Researcher: An arginine on a helix lies at the centre of this site on the molybdopterin synthase sulfur carrier subunit from the Terrabacteria group.

The target is: MNVTVKLFAQHRAAAGVSELEVGLAAGATARDAVAAVVERFGEIDPRGSMIAVNSRYAKPDQELAESDEVAILPPVSGG

The starting nanobody is: AVQLQASGGGFVQPGGSLRLSCAASGFTISTYDMGWFRQAPGKEREFVSYIERSGNIRYYEDSVKGRFTISRDNSKNTVYLQMNSLRAEDTATYYCAASRGYSVPRGEGDYDYWGQGTQVTVSS

Predicted starting complex, target first:
Amino acid sequence: MNVTVKLFAQHRAAAGVSELEVGLAAGATARDAVAAVVERFGEIDPRGSMIAVNSRYAKPDQELAESDEVAILPPVSGG
Amino acid sequence: AVQLQASGGGFVQPGGSLRLSCAASGFTISTYDMGWFRQAPGKEREFVSYIERSGNIRYYEDSVKGRFTISRDNSKNTVYLQMNSLRAEDTATYYCAASRGYSVPRGEGDYDYWGQGTQVTVSS
């Protein structure tokens, strides 16, 4: 199963790109997509981030489907 | 000696397909991110696609997204680029490269090893 993970702000800077295609096991959740990206890009800290799936806020345990778009939205507070 | 050998290029009509291969010798690709670049005559070498060392994370430049698929087979020490729906602007020498960087390595300087390239020509 493949999903697109979109990255913003400091997460985009850490990965060097604004989006990635991520392969996951069947039944994977939004948390699993985030974990795969964090495992590869160790400078990404997802704490305090919101997750959106297909432009809707999602819980970390939301199950994903083929070609879903998972956005990792860092907190908006400065500094 | 470390070597990346790219192959599979050729002449193809617009709308056609080619599959490029890049076989490594002298090192194992299992701990390397792999990428493809291309260079048309008179132009700078440009990044095309990237695949992370486990094969689970990929990136494509917008101009090839949906048409090109990067893959790897670590047991064969080889990375592939499946190119579909080819267009005249895809004409270039295609180079594979290997990197151990932490971010997606989009620049030439982010890659440690390079192949000699294979020519792809798309012409009616």

How do they meet?

Modeller: Every structure and binding effect here is computed rather than measured. Numbering is sequential along each chain, without an antibody scheme. All three binder CDR loops touch that arginine, target Arg40, and CDR2 also pairs backbone to backbone with the target's strand at Glu21 and Gly23.

Researcher: Binder Asp33, in CDR1, forms a salt bridge with target Arg40. What does D33Y do?

Modeller: It is predicted to be damaging. The mutant has no reliable placement, plausibly because a bulky, neutral ring cannot replace the charge pair.

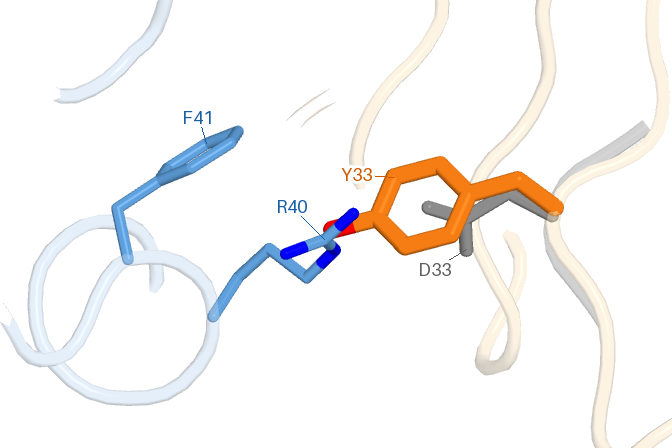
D33Y overlaid on the parent's pose, with the old side chain gray, the new one orange, and target Arg40 and Phe41 blue. Throughout, dashed lines are the polar contacts of just the one model drawn; the text follows the consensus of the predictions, so the two can differ.

Researcher: Gly101 in CDR3 makes a backbone hydrogen bond to target Arg40. What about G101S?

Modeller: It is predicted to be tolerated, with little change, so the parent stays. Ser101 has no persistent target contact.

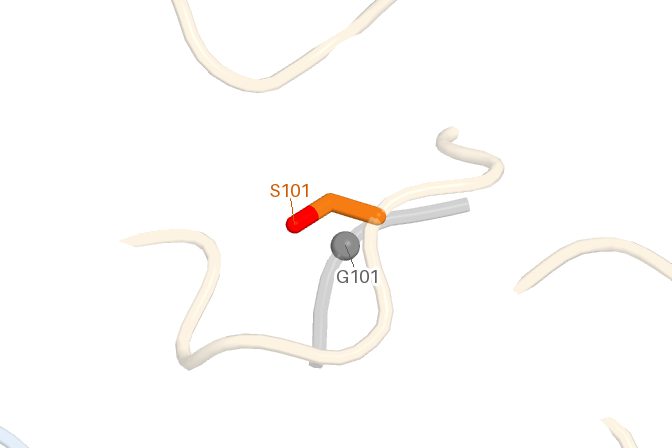
G101S with the parent overlaid on the new pose and no target residue near enough to draw.

Researcher: In CDR2, Glu52 rests against target Arg40, Asn56 pairs with Gly23's backbone, and Tyr59 touches Val17. What of E52D, N56R and Y59L together?

Modeller: This mutant is predicted to bind more tightly and becomes the parent. Arg56 keeps the backbone bond, touches target Ala36 and forms a salt bridge with Glu39. Asp52 still meets target Arg40, while Leu59 grazes Val17, Glu19 and Leu20. The added charge pair may help, but no swap is isolated.

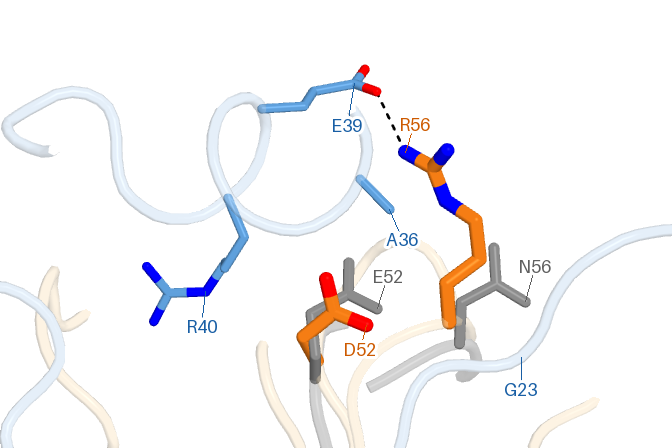
N56R and E52D with target Gly23, Ala36, Glu39 and Arg40.

Researcher: R56L, R58G and R106Y replace that new arginine, CDR2's Arg58, which contacts target Asn2 and Glu21, and CDR3's Arg106, which touches target Val17. The result?

Modeller: They are strongly disfavored by the calculation, which finds no dependable binding arrangement. Removing three positive charges may suit this acidic target poorly.

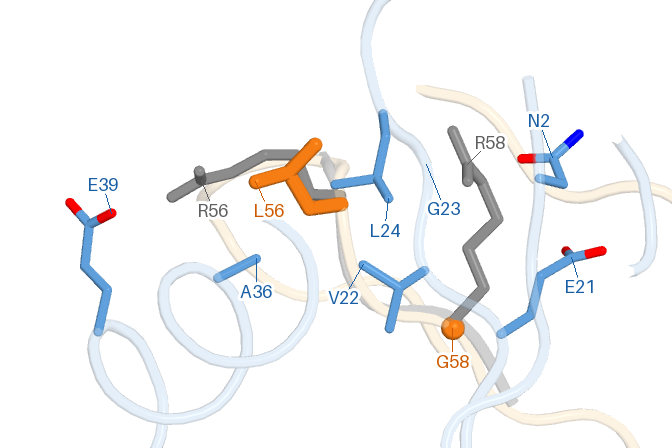
R56L and R58G overlaid on the parent's pose, near target Asn2, Glu21 and Glu39.

Researcher: Binder Leu59 only brushes target Val17, Glu19 and Leu20. How does L59R fare?

Modeller: It is predicted to bind more weakly. Arg59 lies against target Val17, but binder Arg58 loses its packing with target Glu21, so the adjacent arginines may interfere with each other.

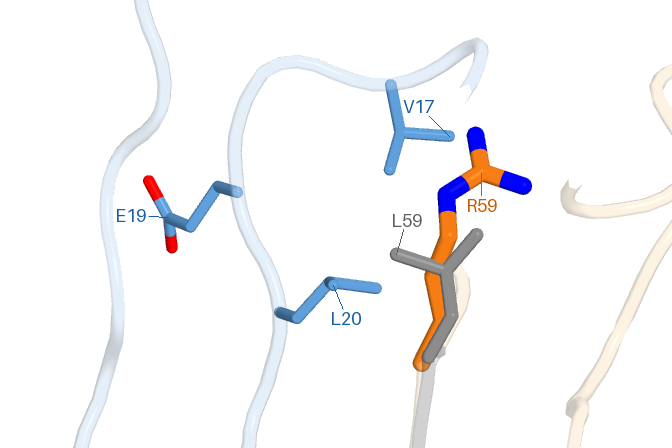
L59R with target Val17, Glu19 and Leu20.

Researcher: And R58H with L59E, changing both neighbours along the target's Glu19 to Glu21 stretch?

Modeller: The pair is predicted to destabilize the complex greatly, and its placement is uncertain. Trading positive charge for negative beside two target glutamates probably causes repulsion.

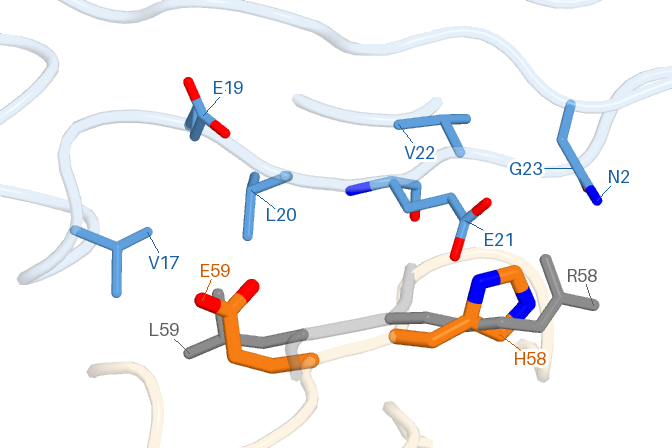
R58H and L59E with target Asn2, Val17, Glu19 and Glu21.

Researcher: What does G101S do in this parent, where Gly101 still has its backbone bond to target Arg40?

Modeller: Here it is predicted to be advantageous and is carried forward. Ser101 makes no lasting target contact, so the contacts don't explain the gain. The same swap can evidently fare differently in different parents.

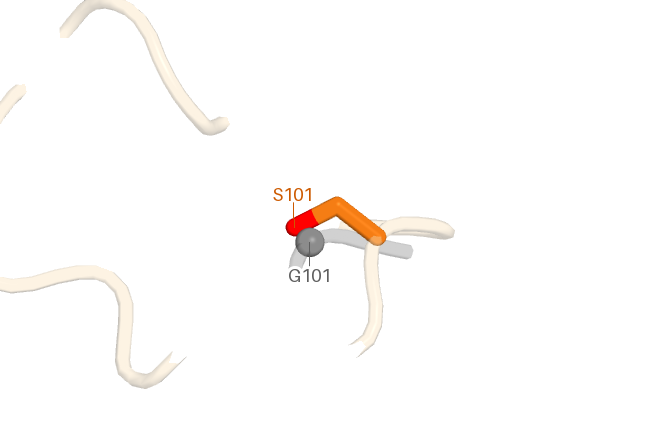
G101S, with no target residue close enough to show.

Researcher: Tyr50 in CDR2 hydrogen bonds to target Arg40. What happens with Y50K?

Modeller: It is predicted to be very damaging. Lys50 puts a positive charge beside target Arg40, and that repulsion likely outweighs the salt bridge binder Asp52 gains with the arginine.

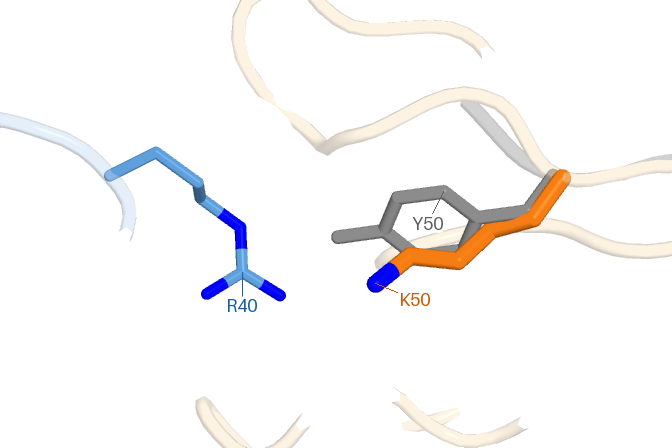
Y50K with target Arg40.

Researcher: Binder Arg58 now has a salt bridge to target Glu21 besides its bond to Asn2, and CDR3's Pro105 skims target Arg40. What about R58H with P105Q?

Modeller: The mutant is predicted to bind far more weakly. His58 hydrogen bonds to target Glu21 but loses the salt bridge and the Asn2 bond, and Gln105 finds no regular partner. Lost charge or a looser loop could be responsible.

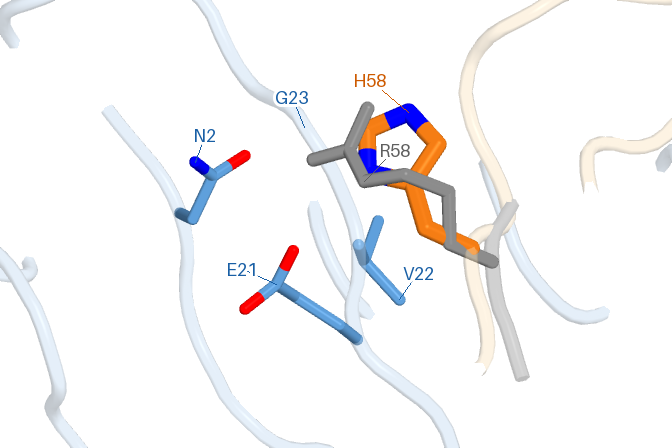
R58H with target Asn2, Glu21, Val22 and Gly23.

Researcher: And R106Y alone, where the binder's arginine leans on target Val17?

Modeller: The calculation strongly disfavors it. Tyr106 still touches Val17, and binder Arg56 gains contact with target Ala36, so the contacts leave this loss unexplained.

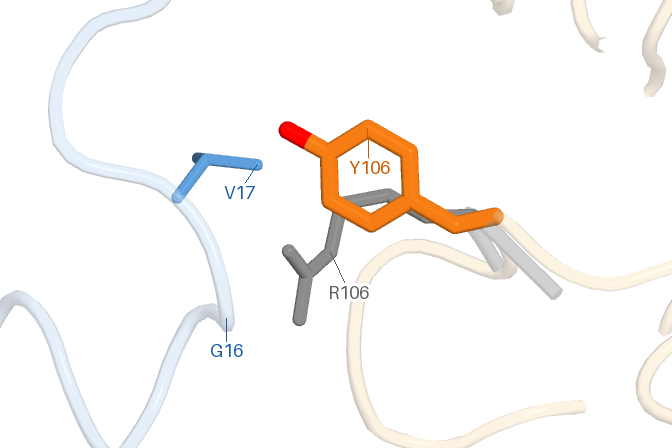
R106Y with target Gly16 and Val17.

Researcher: Val104 in CDR3 lightly touches target Ala15. How does V104L do?

Modeller: It is predicted to destabilize the complex severely, leaving no trustworthy placement. Perhaps there is no room for a longer side chain, or valine's branching shapes the loop.

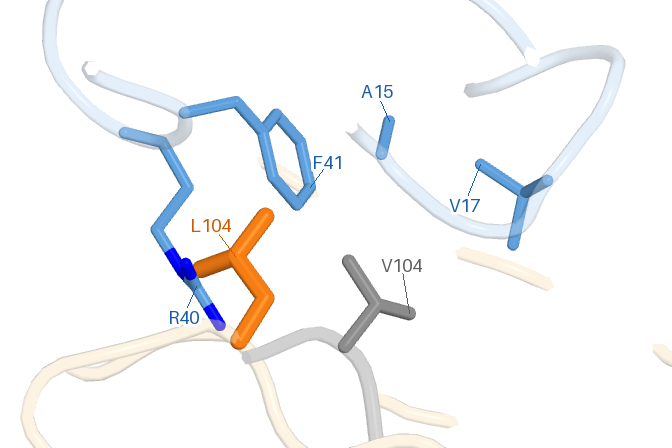
V104L overlaid on the parent's pose, near target Ala15, Val17, Arg40 and Phe41.

Researcher: Binder Arg56 pairs with target Glu39, and Pro105 just reaches target Arg40. What of R56L with P105D?

Modeller: They are predicted to be highly damaging, and the binding geometry is unresolved. Leucine cannot form the salt bridge and aspartate lacks proline's rigidity, so either may contribute.

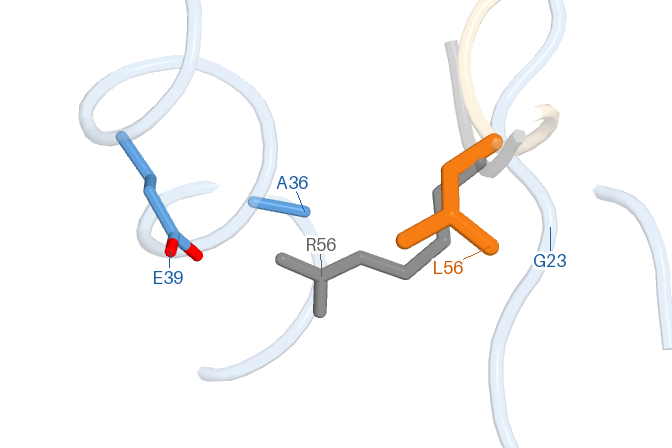
R56L with target Gly23, Ala36 and Glu39.

Researcher: Binder Asp33 and Tyr50 hold target Arg40 by a salt bridge and a hydrogen bond. What do D33N and Y50L do?

Modeller: Much weaker binding is predicted. Asn33 offers only a hydrogen bond, Leu50 loses contact, and binder Ser103 loses its backbone bond to target Arg40. Binder Asp52 gains a salt bridge there, but Arg53 brings like charge close. The target's arginine seems less well accommodated overall.

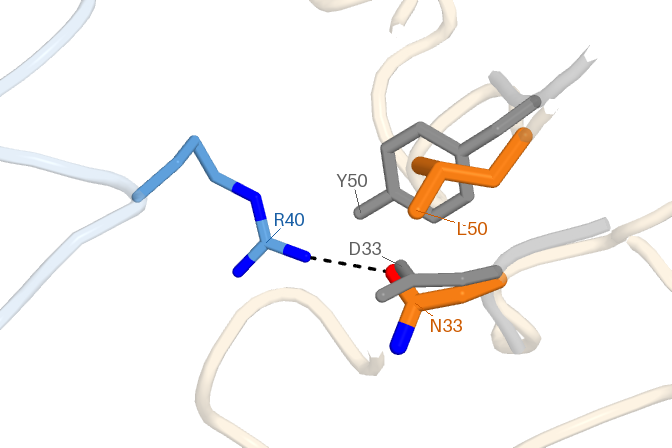
D33N and Y50L with target Arg40.

Researcher: How about Y50S with V104P, changing that same tyrosine and the valine beside target Ala15?

Modeller: This is heavily disfavored by the calculation. Pro104 reaches target Phe41, but Ser50 has no stable contact and binder Ser103 again lets go of target Arg40. Serine may be too short, and proline may distort CDR3.

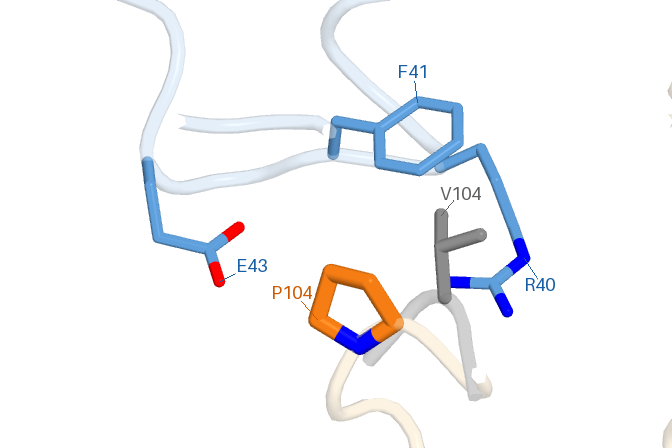
V104P with the parent overlaid on the new pose, near target Arg40, Phe41 and Glu43.

Researcher: Binder Arg56 and Arg58 pair with target Glu39 and Glu21. What follows from R56L and R58N?

Modeller: They are predicted to destabilize the complex sharply. The backbone bonds to the target's strand survive, but both salt bridges go, as does binder Tyr50's bond to target Arg40. CDR3 gains backbone bonds, which apparently cannot compensate.

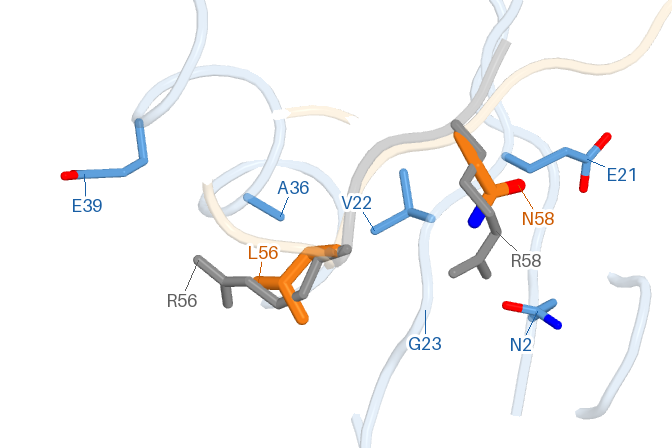
R58N and R56L with target Asn2, Glu21, Gly23 and Glu39.

Researcher: CDR2's Ile57 sits among target Leu20, Val22, Ala36 and Arg40, and Tyr50 bonds to that arginine. What about Y50W with I57V?

Modeller: The pair is predicted to stabilize the complex and joins the parent. Trp50 lies against target Arg40 and Phe41, while Val57 keeps only Leu20. Binder Val104 and Pro105 settle against target Gly16 and Val17, respectively. A broad aromatic face suits arginine's flat, charged end and may replace the hydrogen bond, though neither swap is isolated.

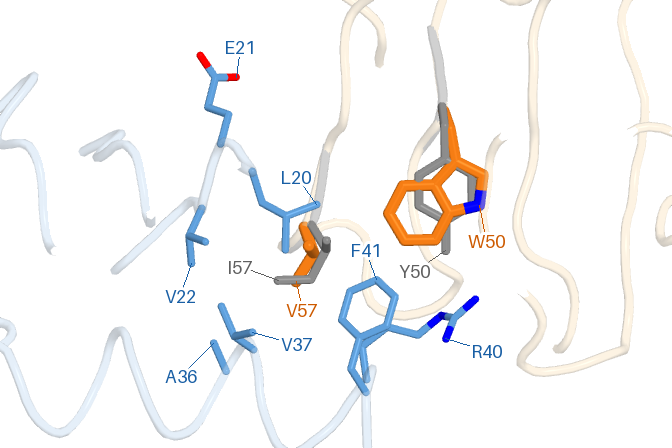
I57V and Y50W with target Leu20, Val22, Arg40 and Phe41.

Researcher: Take V57W, R58F and V104T. Val57 touches target Leu20, Arg58 holds target Asn2 and Glu21, and Val104 meets target Gly16.

Modeller: That mutant is predicted to bind much more weakly. Trp57 spreads across the target's strand and helix, but Phe58 has no salt bridge and Thr104 only grazes Gly16. Binder Trp50 loses target Phe41, and binder Ser103 loses target Arg40. The extra bulk may displace more useful contacts.

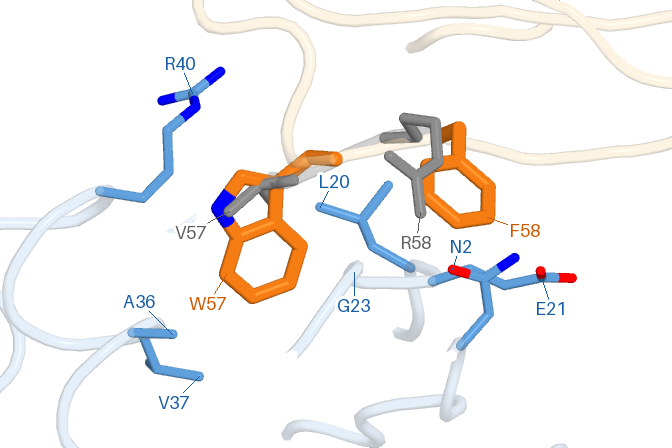
V57W and R58F with target Asn2, Leu20, Glu21, Ala36 and Arg40.

Researcher: And W50Y, R56I and V104P, at positions touching target Arg40 and Phe41, Gly23 and Glu39, and Gly16, respectively?

Modeller: They are predicted to be severely damaging. Tyr50 hydrogen bonds to target Arg40, Ile56 keeps only the backbone bond, and Pro104 has no consistent contact. Lost packing and the missing salt bridge could both matter.

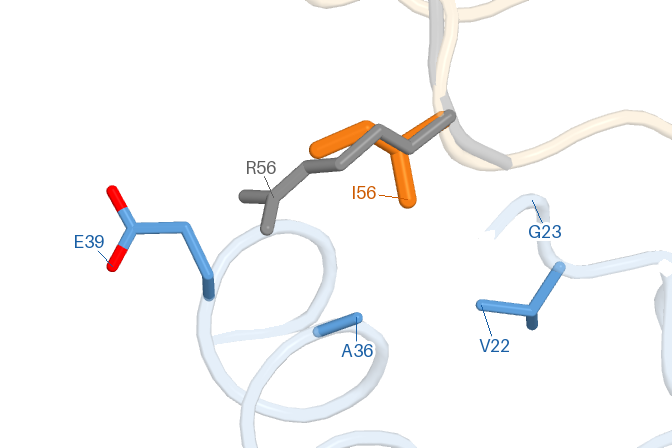
R56I with target Val22, Gly23, Ala36 and Glu39.

Researcher: Which design comes out best overall?

Modeller: The one carrying Y50W, E52D, N56R, I57V, Y59L and G101S. It is predicted to bind far more tightly than the start, with a confidently modelled interface.

Its sequence is: AVQLQASGGGFVQPGGSLRLSCAASGFTISTYDMGWFRQAPGKEREFVSWIDRSGRVRLYEDSVKGRFTISRDNSKNTVYLQMNSLRAEDTATYYCAASRSYSVPRGEGDYDYWGQGTQVTVSS

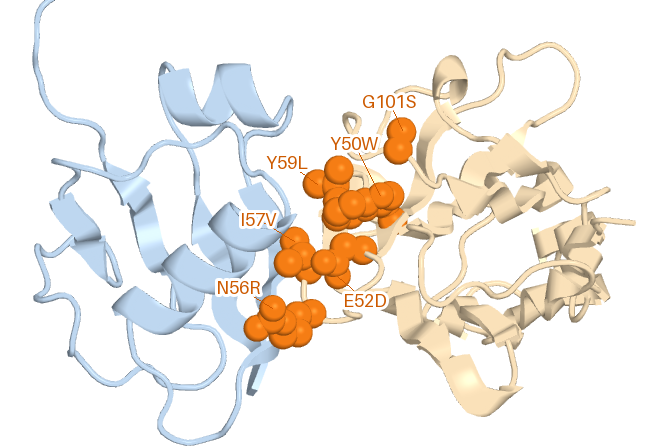
The final complex, with the target pale blue, the binder pale orange and side chains that differ from the start as orange spheres.

Researcher: So what does this target want from a binder?

Modeller: The predictions favor surrounding target Arg40 with an acid at binder position 33, an aromatic ring at 50 and backbone bonds from CDR3, with Asp52 alongside. They favor CDR2 pairing with the target's strand, with arginines at 56 and 58 reaching target Glu39 and Glu21, and framework Lys65 meeting target Glu19. Modest hydrophobic side chains at 57 and 59 cover target Leu20 and Val17. In CDR3 they favor Ser101, Val104, Pro105 and Arg106, for less clear reasons.

They disfavor positive charge at binder positions 50 and 59, leucine at 104 and tyrosine at 106. Combinations that remove the arginine at 56 or 58, or the ring at 50, are also predicted to fare poorly, even when they add contacts elsewhere.